The target was a glycosyltransferase family 4 protein from Methanosarcinales, possibly just one domain of it. Its site comprised a helix, neighboring strands and loops, and the binder was an antibody Fv. All structures and binding effects here came from computer models, and none was tested experimentally.

Target sequence: MRILMLNYEYPPLGGGGSNACKYILKEFAKKNLEVDLVTSSSVNTFETEKMGSTISIYKLPVNKKDIHYWTQREIITYSLKAHSFIKNITKFRGSCS

Starting design: VH: DVQLQESGPSLVKPSQTLSLTCSVTGDSVTRGSWSWIRKFPGNRLEYMGYVNYDGNTYYNPSLKSRISITRDTSKNQYYLDLNSVTTEDTATYYCANLFEGYWGQGTLVTVSA VL: DIVLTQSPATLSVTPGNSVSLSCRASQSVEYFLHWYQQKSHESPRLLIKYISLPMSGIPSRFRGRGRGTRFRLSINSVETEDFGMYFCQQDSVLPYTFGGGTKLEIK

Structure prediction before any mutation:
């Protein structure tokens, strides 16, 4: 089973919610759970990060201005780009047994 | 661990149907996407098509509706049928799950009179 | 169909040196560009997916970068096991397509 997580912020973006996301991913990595996180890039370019052998993190550019504050425009940009990205990475996933 | 293995004839005459089987172990053909890819002499790779977890298929239009991809979930196998072959269909044929990066070892099929 | 053009066609390198392989798409493939290695008599091996994400077990000397239509695969300090063919592949638009490949060979 491969888990898809969506959170528009991940460190260094944001605060408590982004830190909680990172903590949860660390616990999933300890359990060897396969996880894809689709989040936002703090540097306005597409980036990837690997956490352990089972966690893949995709950081979408959203034209972020301030790493601690989110405008509605930035959240909408994330939502549109995440929707498109998720369609690609899930298009070939089958159901669980 | 997941393994894919192609099987079928290595020689097919022009105008006949090329039929190949991919046997999958370590995963179920009811999960993910299961593709056929071929490599021509000269190292050109061509994506042929897939059968998905829900049984839906895609076929590359370049094959001019000569292609059929089917599966047998009870045998955990999926199949390639390529009709009306010519010498231009000579290639190494691979079965693969592209998203996961699983590939069979490949089977060379020669189309010759 | 999206054409992926790889250059150079052949790259001769002495082990220990670093190389960079190019892949150019005829139209944007966004982030949906992947890299394969294929050694003689072996199946293609997925190295890097989504531009820059290494698959499990891939040595850190393999690094991918790029965006949109221009992509590169770098191999720092090439080892003798790295010689073979390298292909880029896109899955942004059906039919999926592969580049023509770069052969990495010993100088």
């Amino acid at each position: 089973m491969r888990i898809l997580m969506l959170n528009y912020e991940y460190p260094p973006l944001g605060g408590g919610g982004s830190n909680a996301c990172k903590y949860i991913l660390k616990e999933f990595a300890k359990k060897n759970l396969e996880v894809d996180l689709v989040t936002s890039s703090s540097v306005n370019t597409f980036e990837t990060e690997k956490m352990g052998s089972t966690i893949s993190i995709y950081k979408l550019p959203v034209n972020k201005k301030d790493i601690h504050y989110w405008t509605q425009r930035e959240i909408i940009t994330y939502s549109l780009k995440a929707h498109s990205f998720i369609k690609n990475i899930t298009k070939f996933r089958g159901s669980c047994s | 661990d997941v393994q894919l293995q192609e099987s079928g004839p290595s020689l097919v005459k022009p105008s006949q149907t090329l039929s190949l089987t991919c046997s999958v172990t370590g995963d179920s053909v009811t999960r993910g996407s299961w593709s056929w890819i071929r490599k021509f002499p000269g190292n050109r790779l061509e994506y042929m098509g897939y059968v998905n977890y829900d049984g839906n298929t895609y076929y590359n239009p370049s094959l001019k509706s000569r292609i059929s991809i089917t599966r047998d979930t009870s045998k955990n196998q999926y199949y390639l049928d390529l009709n009306s072959v010519t010498t231009e269909d000579t290639a190494t044929y691979y079965c693969a799950n592209l998203f996961e990066g699983y590939w069979g070892q490949g089977t060379l099929v020669t189309v010759s009179a | 169909d999206i054409v992926l053009t790889q250059s150079p066609a052949t790259l001769s390198v002495t082990p220990g040196n670093s190389v960079s392989l190019s892949c150019r798409a005829s139209q944007s493939v966004e982030y949906f560009l992947h890299w394969y290695q294929q050694k003689s008599h072996e199946s293609p091996r997925l190295l890097i997916k989504y531009i820059s994400l290494p698959m499990s077990g891939i040595p850190s000397r393999f690094r991918g970068r790029g965006r949109g239509t221009r992509f590169r695969l770098s191999i720092n300090s090439v080892e003798t096991e790295d010689f073979g063919m390298y292909f880029c592949q896109q899955d942004s638009v059906l039919p999926y397509t592969f580049g023509g490949g770069t052969k990495l060979e010993i100088k």

Numbering runs sequentially along each chain, with no antibody scheme. H: and L: mark the binder's heavy and light chains, and unprefixed residues belong to the target.

## Trial 1

With H:F99I/L:Y31L/L:L53N, predicted binding was much weaker than for the starting design, which remained the running best. H:Phe99 in CDR-H3 had rested against Ile89 and Arg93, L:Tyr31 in CDR-L1 against Phe46, Pro61 and Phe85, and L:Leu53 in CDR-L2 against Thr48, Lys50, Ser56 and Tyr58. The variant could not be placed reliably. Lost rings and reduced nonpolar surface were plausible causes, but no single change could be blamed.

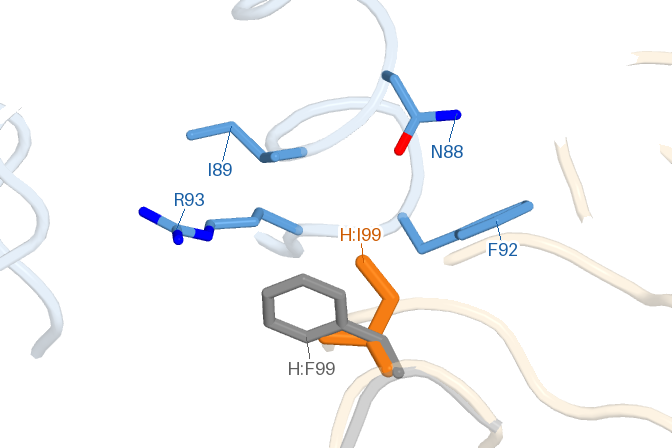
H:F99I overlaid on the earlier pose near Ile89, Phe92 and Arg93, with the old side chain gray, the new one orange and target residues blue. In every panel, a dashed line is a polar contact in that particular model; some don't hold up in repeat predictions, and the text doesn't count them.

## Trial 2

H:Y53S/L:F32G/L:S92V was predicted to impair binding severely and was dropped. H:Tyr53 in CDR-H2 had covered Phe92, Arg93 and Gly94, and L:Phe32 in CDR-L1 had met Phe85 and Asn88. L:Ser92 in CDR-L3 had no lasting contact. Removing both rings may have left gaps, but no dependable pose emerged, and the effects could not be separated.

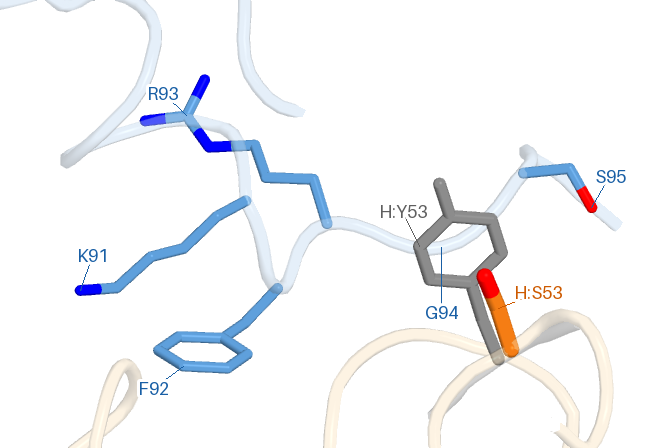
H:Y53S overlaid on the earlier pose beside Phe92, Arg93 and Gly94.

## Trial 3

L:Y31D was expected to reduce affinity sharply and was not kept. The tyrosine had lain against Phe46, Pro61 and Phe85, and with aspartate the binder found no convincing placement. A short, charged side chain is costly to strip of water and offers little nonpolar surface, so this hydrophobic patch probably suited the ring much better.

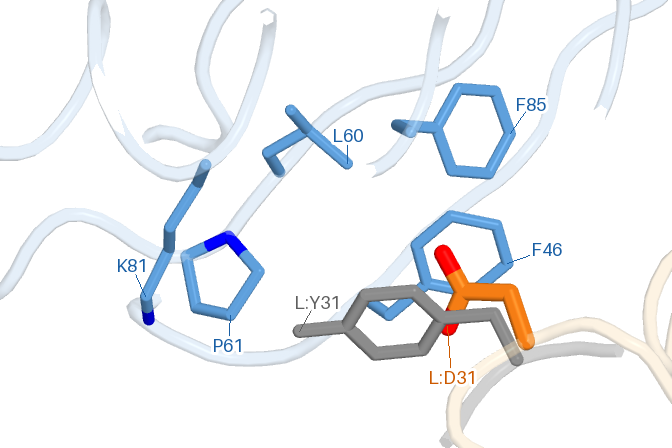
L:Y31D overlaid on the earlier pose among Phe46, Pro61 and Phe85.

## Trial 4

L:Y96S left predicted binding about the same, so the running best stood. In CDR-L3, the tyrosine had hydrogen-bonded to Lys91 and touched Phe92, whereas serine made no stable contact. The L:Asp91 salt bridge to Lys91 and the H:Tyr53 contact with Phe92 also disappeared. New interactions may have compensated: H:Glu100 formed a salt bridge with Arg2, L:Tyr50 reached Phe46, and L:Asp91 met Phe92.

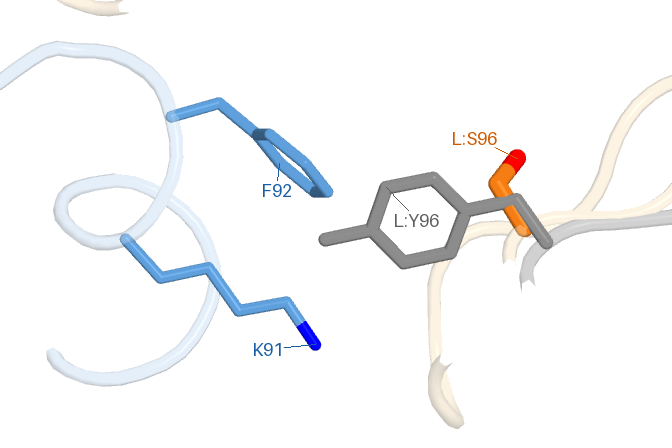
L:Y96S beside Lys91 and Phe92.

## Trial 5

L:L94I was computed to be favorable and became the running best. Neither leucine nor isoleucine at this CDR-L3 position touched the target consistently, so direct contacts did not explain the gain. Elsewhere, H:Asn52 acquired a hydrogen bond to the Lys91 backbone. Isoleucine branches closer to the main chain and might have subtly shifted the neighboring loops.

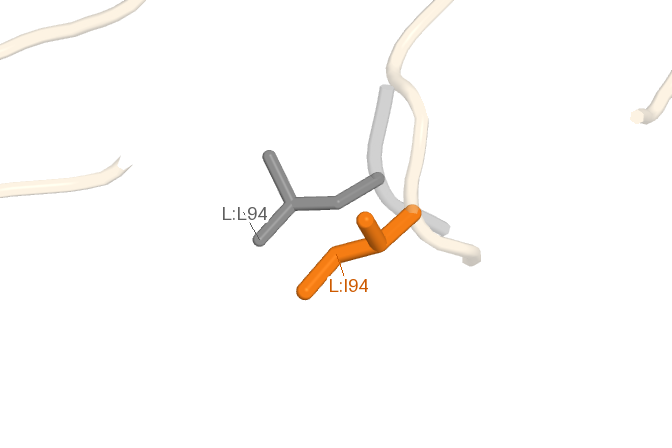
L:L94I, with no target residue near enough to be drawn.

## Trial 6

L:D91S was expected to enhance affinity and was carried forward. In the running best, this CDR-L3 aspartate had hydrogen-bonded to Asn88 through both its backbone and its side chain. Serine kept the backbone bond and nestled against Phe92, suggesting that a small, neutral residue suited that ring better than a charge.

The heavy chain's contacts also shifted. H:Ser33 gained a backbone hydrogen bond with Arg93, and H:Tyr53 reached Ser95 and Cys96. Meanwhile H:Ser33 and H:Tyr50 stopped packing against Phe92, and H:Asn52 lost its bond to Lys91.

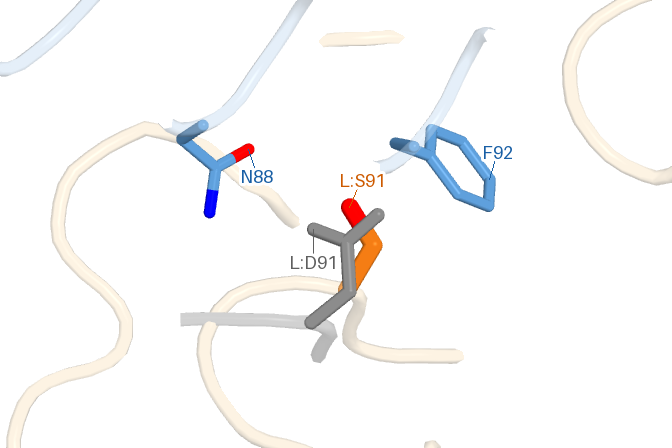
L:D91S next to Asn88 and Phe92.

## Trial 7

L:K49Y was computed to be strongly unfavorable and was discarded. This framework lysine had only grazed Tyr58, and the variant had no trustworthy pose. So faint a contact did not account for the loss. A rigid ring may have crowded the interface or disturbed the adjoining CDR-L2.

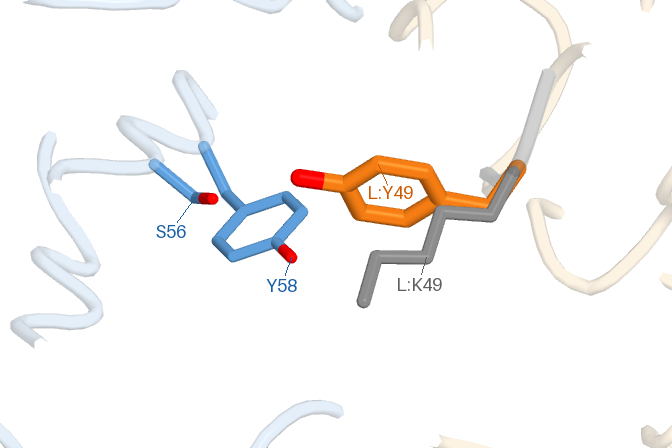
L:K49Y overlaid on the earlier pose near Ser56 and Tyr58.

## Trial 8

Predicted binding was weaker with L:S91Y, so serine stayed. Tyrosine preserved the backbone hydrogen bond to Asn88 but lost the contact with Phe92. H:Ser33, H:Tyr50 and H:Tyr53 returned to Phe92, while the heavy chain gave up its backbone bond to Arg93 and its contacts with Ser95 and Cys96. The bulky ring seemed to undo the arrangement that serine had allowed.

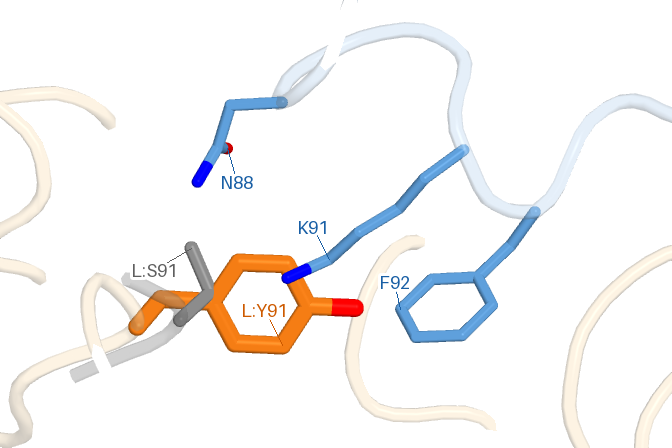
L:S91Y near Asn88, Lys91 and Phe92.

## Trial 9

L:S56Y was computed to be roughly neutral and was not adopted. This CDR-L2 serine had only brushed Lys50 and Ser53, and tyrosine made fuller contact with Ser53. Covering a small polar residue at what appeared to be the rim probably offered little benefit.

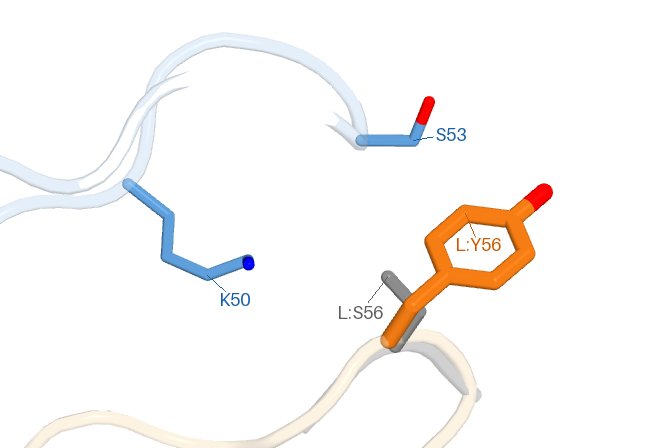
L:S56Y beside Lys50 and Ser53.

## Trial 10

H:N52Q/H:F99Y/L:F32N was predicted to improve binding, and all three changes entered the running best. H:Tyr99 retained the phenylalanine's contacts with Arg2, Ile89, Phe92 and Arg93, and added a hydrogen bond to Asp36, for which a hydroxyl is well suited. H:Asn52 in CDR-H2 had scarcely met Gly94, whereas the longer glutamine hydrogen-bonded to the Lys91 backbone. L:Asn32 surrendered the old ring's packing against Phe85 and Asn88, keeping only a glancing contact with Asn88. The new hydrogen bonds may have outweighed that loss, but no change was tested alone.

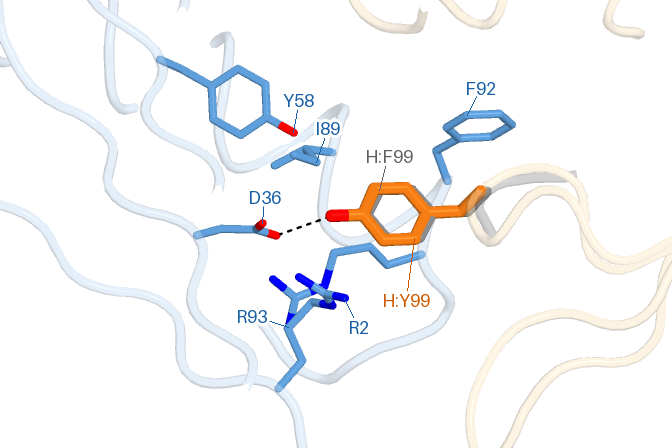
H:F99Y among Arg2, Asp36, Ile89, Phe92 and Arg93.

## Trial 11

With H:G32N, expected affinity was essentially unchanged, and glycine stayed. Both residues at this CDR-H1 position formed a backbone-to-backbone hydrogen bond with Gly94. That bond needed no particular side chain, which probably explained the tolerance.

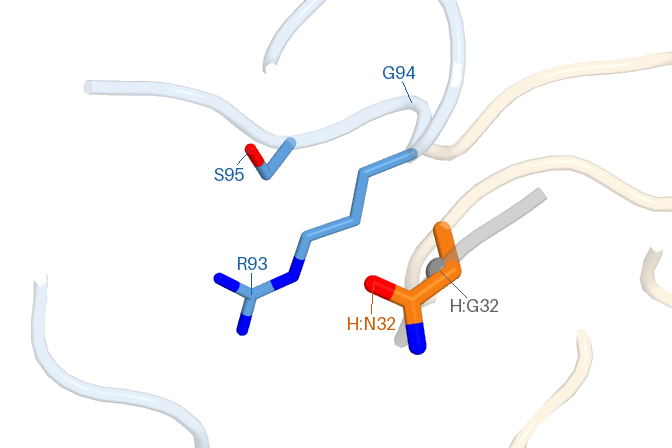
H:G32N near Arg93, Gly94 and Ser95.

## Trial 12

H:Y99Q was predicted to impair binding and was set aside. Glutamine still met Phe92 and Arg93 but lost the contacts with Arg2 and Ile89 and the hydrogen bond to Asp36. H:Gln52 gained a contact with Gly94, apparently too little to compensate. A flexible amide seemed unable to replace a broad ring with a polar tip.

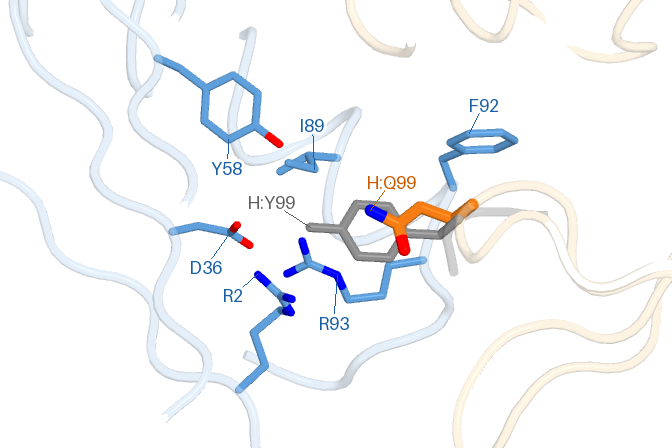
H:Y99Q with Arg2, Asp36, Ile89, Phe92 and Arg93.

## Trial 13

H:G32S made no appreciable difference to predicted binding, and the running best was retained. Serine preserved the backbone pairing with Gly94 and added a hydrogen bond to the Arg93 backbone. Such a bond can merely replace one with water, which may be why it brought no clear gain.

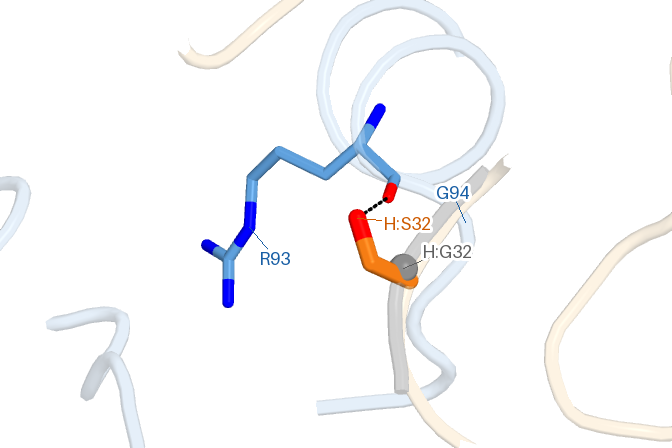
H:G32S beside Arg93 and Gly94.

## Trial 14

H:Y99I was expected to reduce affinity greatly, so tyrosine remained. Like glutamine, isoleucine touched Phe92 and Arg93 but missed Arg2, Ile89 and Asp36. This time the disturbance spread: L:Tyr31 lost Leu60 and Pro61, and L:Tyr50 lost Phe85, although L:Leu53 gained Ser56. L:Lys49 also came close to the like charges of Arg2 and Arg93. Hydrophobicity alone seemed insufficient here, and the ring may have helped seat the whole binder.

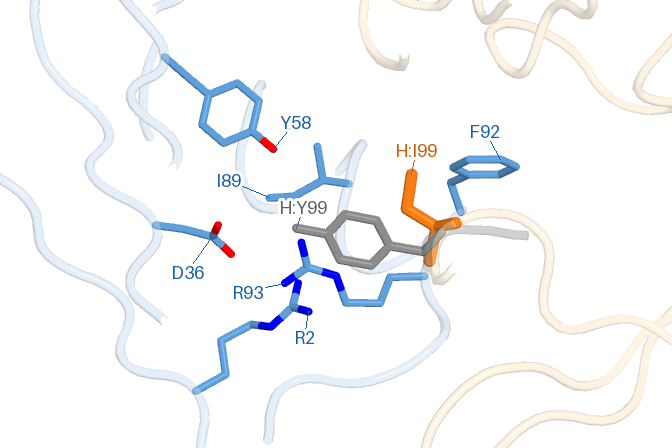
H:Y99I with Arg2, Asp36, Ile89, Phe92 and Arg93.

## Trial 15

For H:Y99N/L:Y31R/L:Y50V, predicted binding was far weaker, and the variant was dropped. H:Tyr99 had spanned Arg2, Asp36, Ile89, Phe92 and Arg93. L:Tyr31 had covered Phe46, Leu60, Pro61 and Phe85, and L:Tyr50 in CDR-L2 had lain against Tyr58, Phe85 and Ile89. Without these rings, no reliable complex was obtained. This agreed with earlier substitutions at H:Tyr99 and L:Tyr31 but left the importance of L:Tyr50 unresolved.

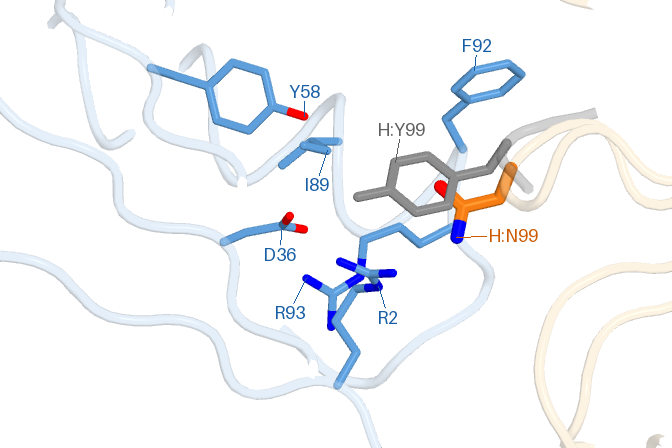
H:Y99N overlaid on the earlier pose near Arg2, Asp36, Ile89, Phe92 and Arg93.

## Trial 16

H:Y53L/L:S56Q/L:Y96L was computed to be unfavorable and was not kept. H:Tyr53 had stretched along Gly94, Ser95 and Cys96, whereas leucine touched only Cys96, and H:Gln52 picked up Gly94. L:Gln56 turned faint contacts into a hydrogen bond with Lys50 and packing against Ser53. L:Leu96 met Phe92 as tyrosine had. Reduced coverage of the loop was a plausible cause, though this combination could not establish it.

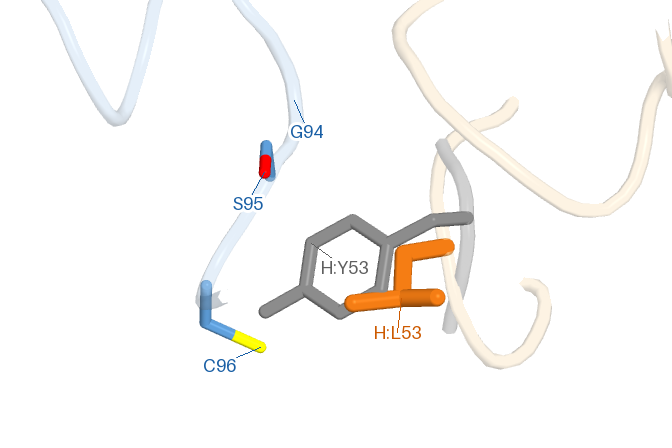
H:Y53L beside Gly94, Ser95 and Cys96.

## What the predictions favored

The overall best was the design from trial 10, carrying H:N52Q/H:F99Y/L:F32N/L:D91S/L:L94I. Its predicted binding was much stronger than that of the starting design, and its interface was modeled with confidence.

Final design: VH: DVQLQESGPSLVKPSQTLSLTCSVTGDSVTRGSWSWIRKFPGNRLEYMGYVQYDGNTYYNPSLKSRISITRDTSKNQYYLDLNSVTTEDTATYYCANLYEGYWGQGTLVTVSA VL: DIVLTQSPATLSVTPGNSVSLSCRASQSVEYNLHWYQQKSHESPRLLIKYISLPMSGIPSRFRGRGRGTRFRLSINSVETEDFGMYFCQQSSVIPYTFGGGTKLEIK

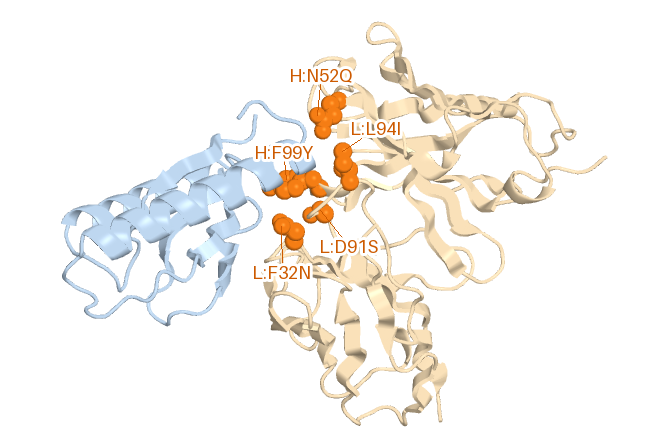
The whole final complex, with the target pale blue, the binder pale orange and side chains that differ from the start as orange spheres.

The predictions favored aromatic side chains over the target's hydrophobic patches. The clearest cases were H:Tyr99, which covered Ile89 and Phe92 while reaching Asp36 between contacts with Arg2 and Arg93, and L:Tyr31, against Phe46, Leu60, Pro61 and Phe85. L:Tyr50, H:Tyr53 and the nonpolar L:Leu53 supplied further packing, though they were only ever changed in combinations.

Near Asn88 and Phe92, the models preferred the small, neutral L:Ser91 to aspartate or tyrosine. They also preferred L:Ile94, which touched Lys91 in the final complex. The target's backbone from Lys91 to Gly94 was held by hydrogen bonds from H:Gln52 and the main chain of H:Gly32 and H:Ser33. Extra contacts from the side chains replacing H:Gly32 or L:Ser56 brought no clear predicted gain.

The predictions argued against aspartate in place of L:Tyr31, glutamine or isoleucine in place of H:Tyr99, and a bulky tyrosine in place of L:Lys49 or L:Ser91.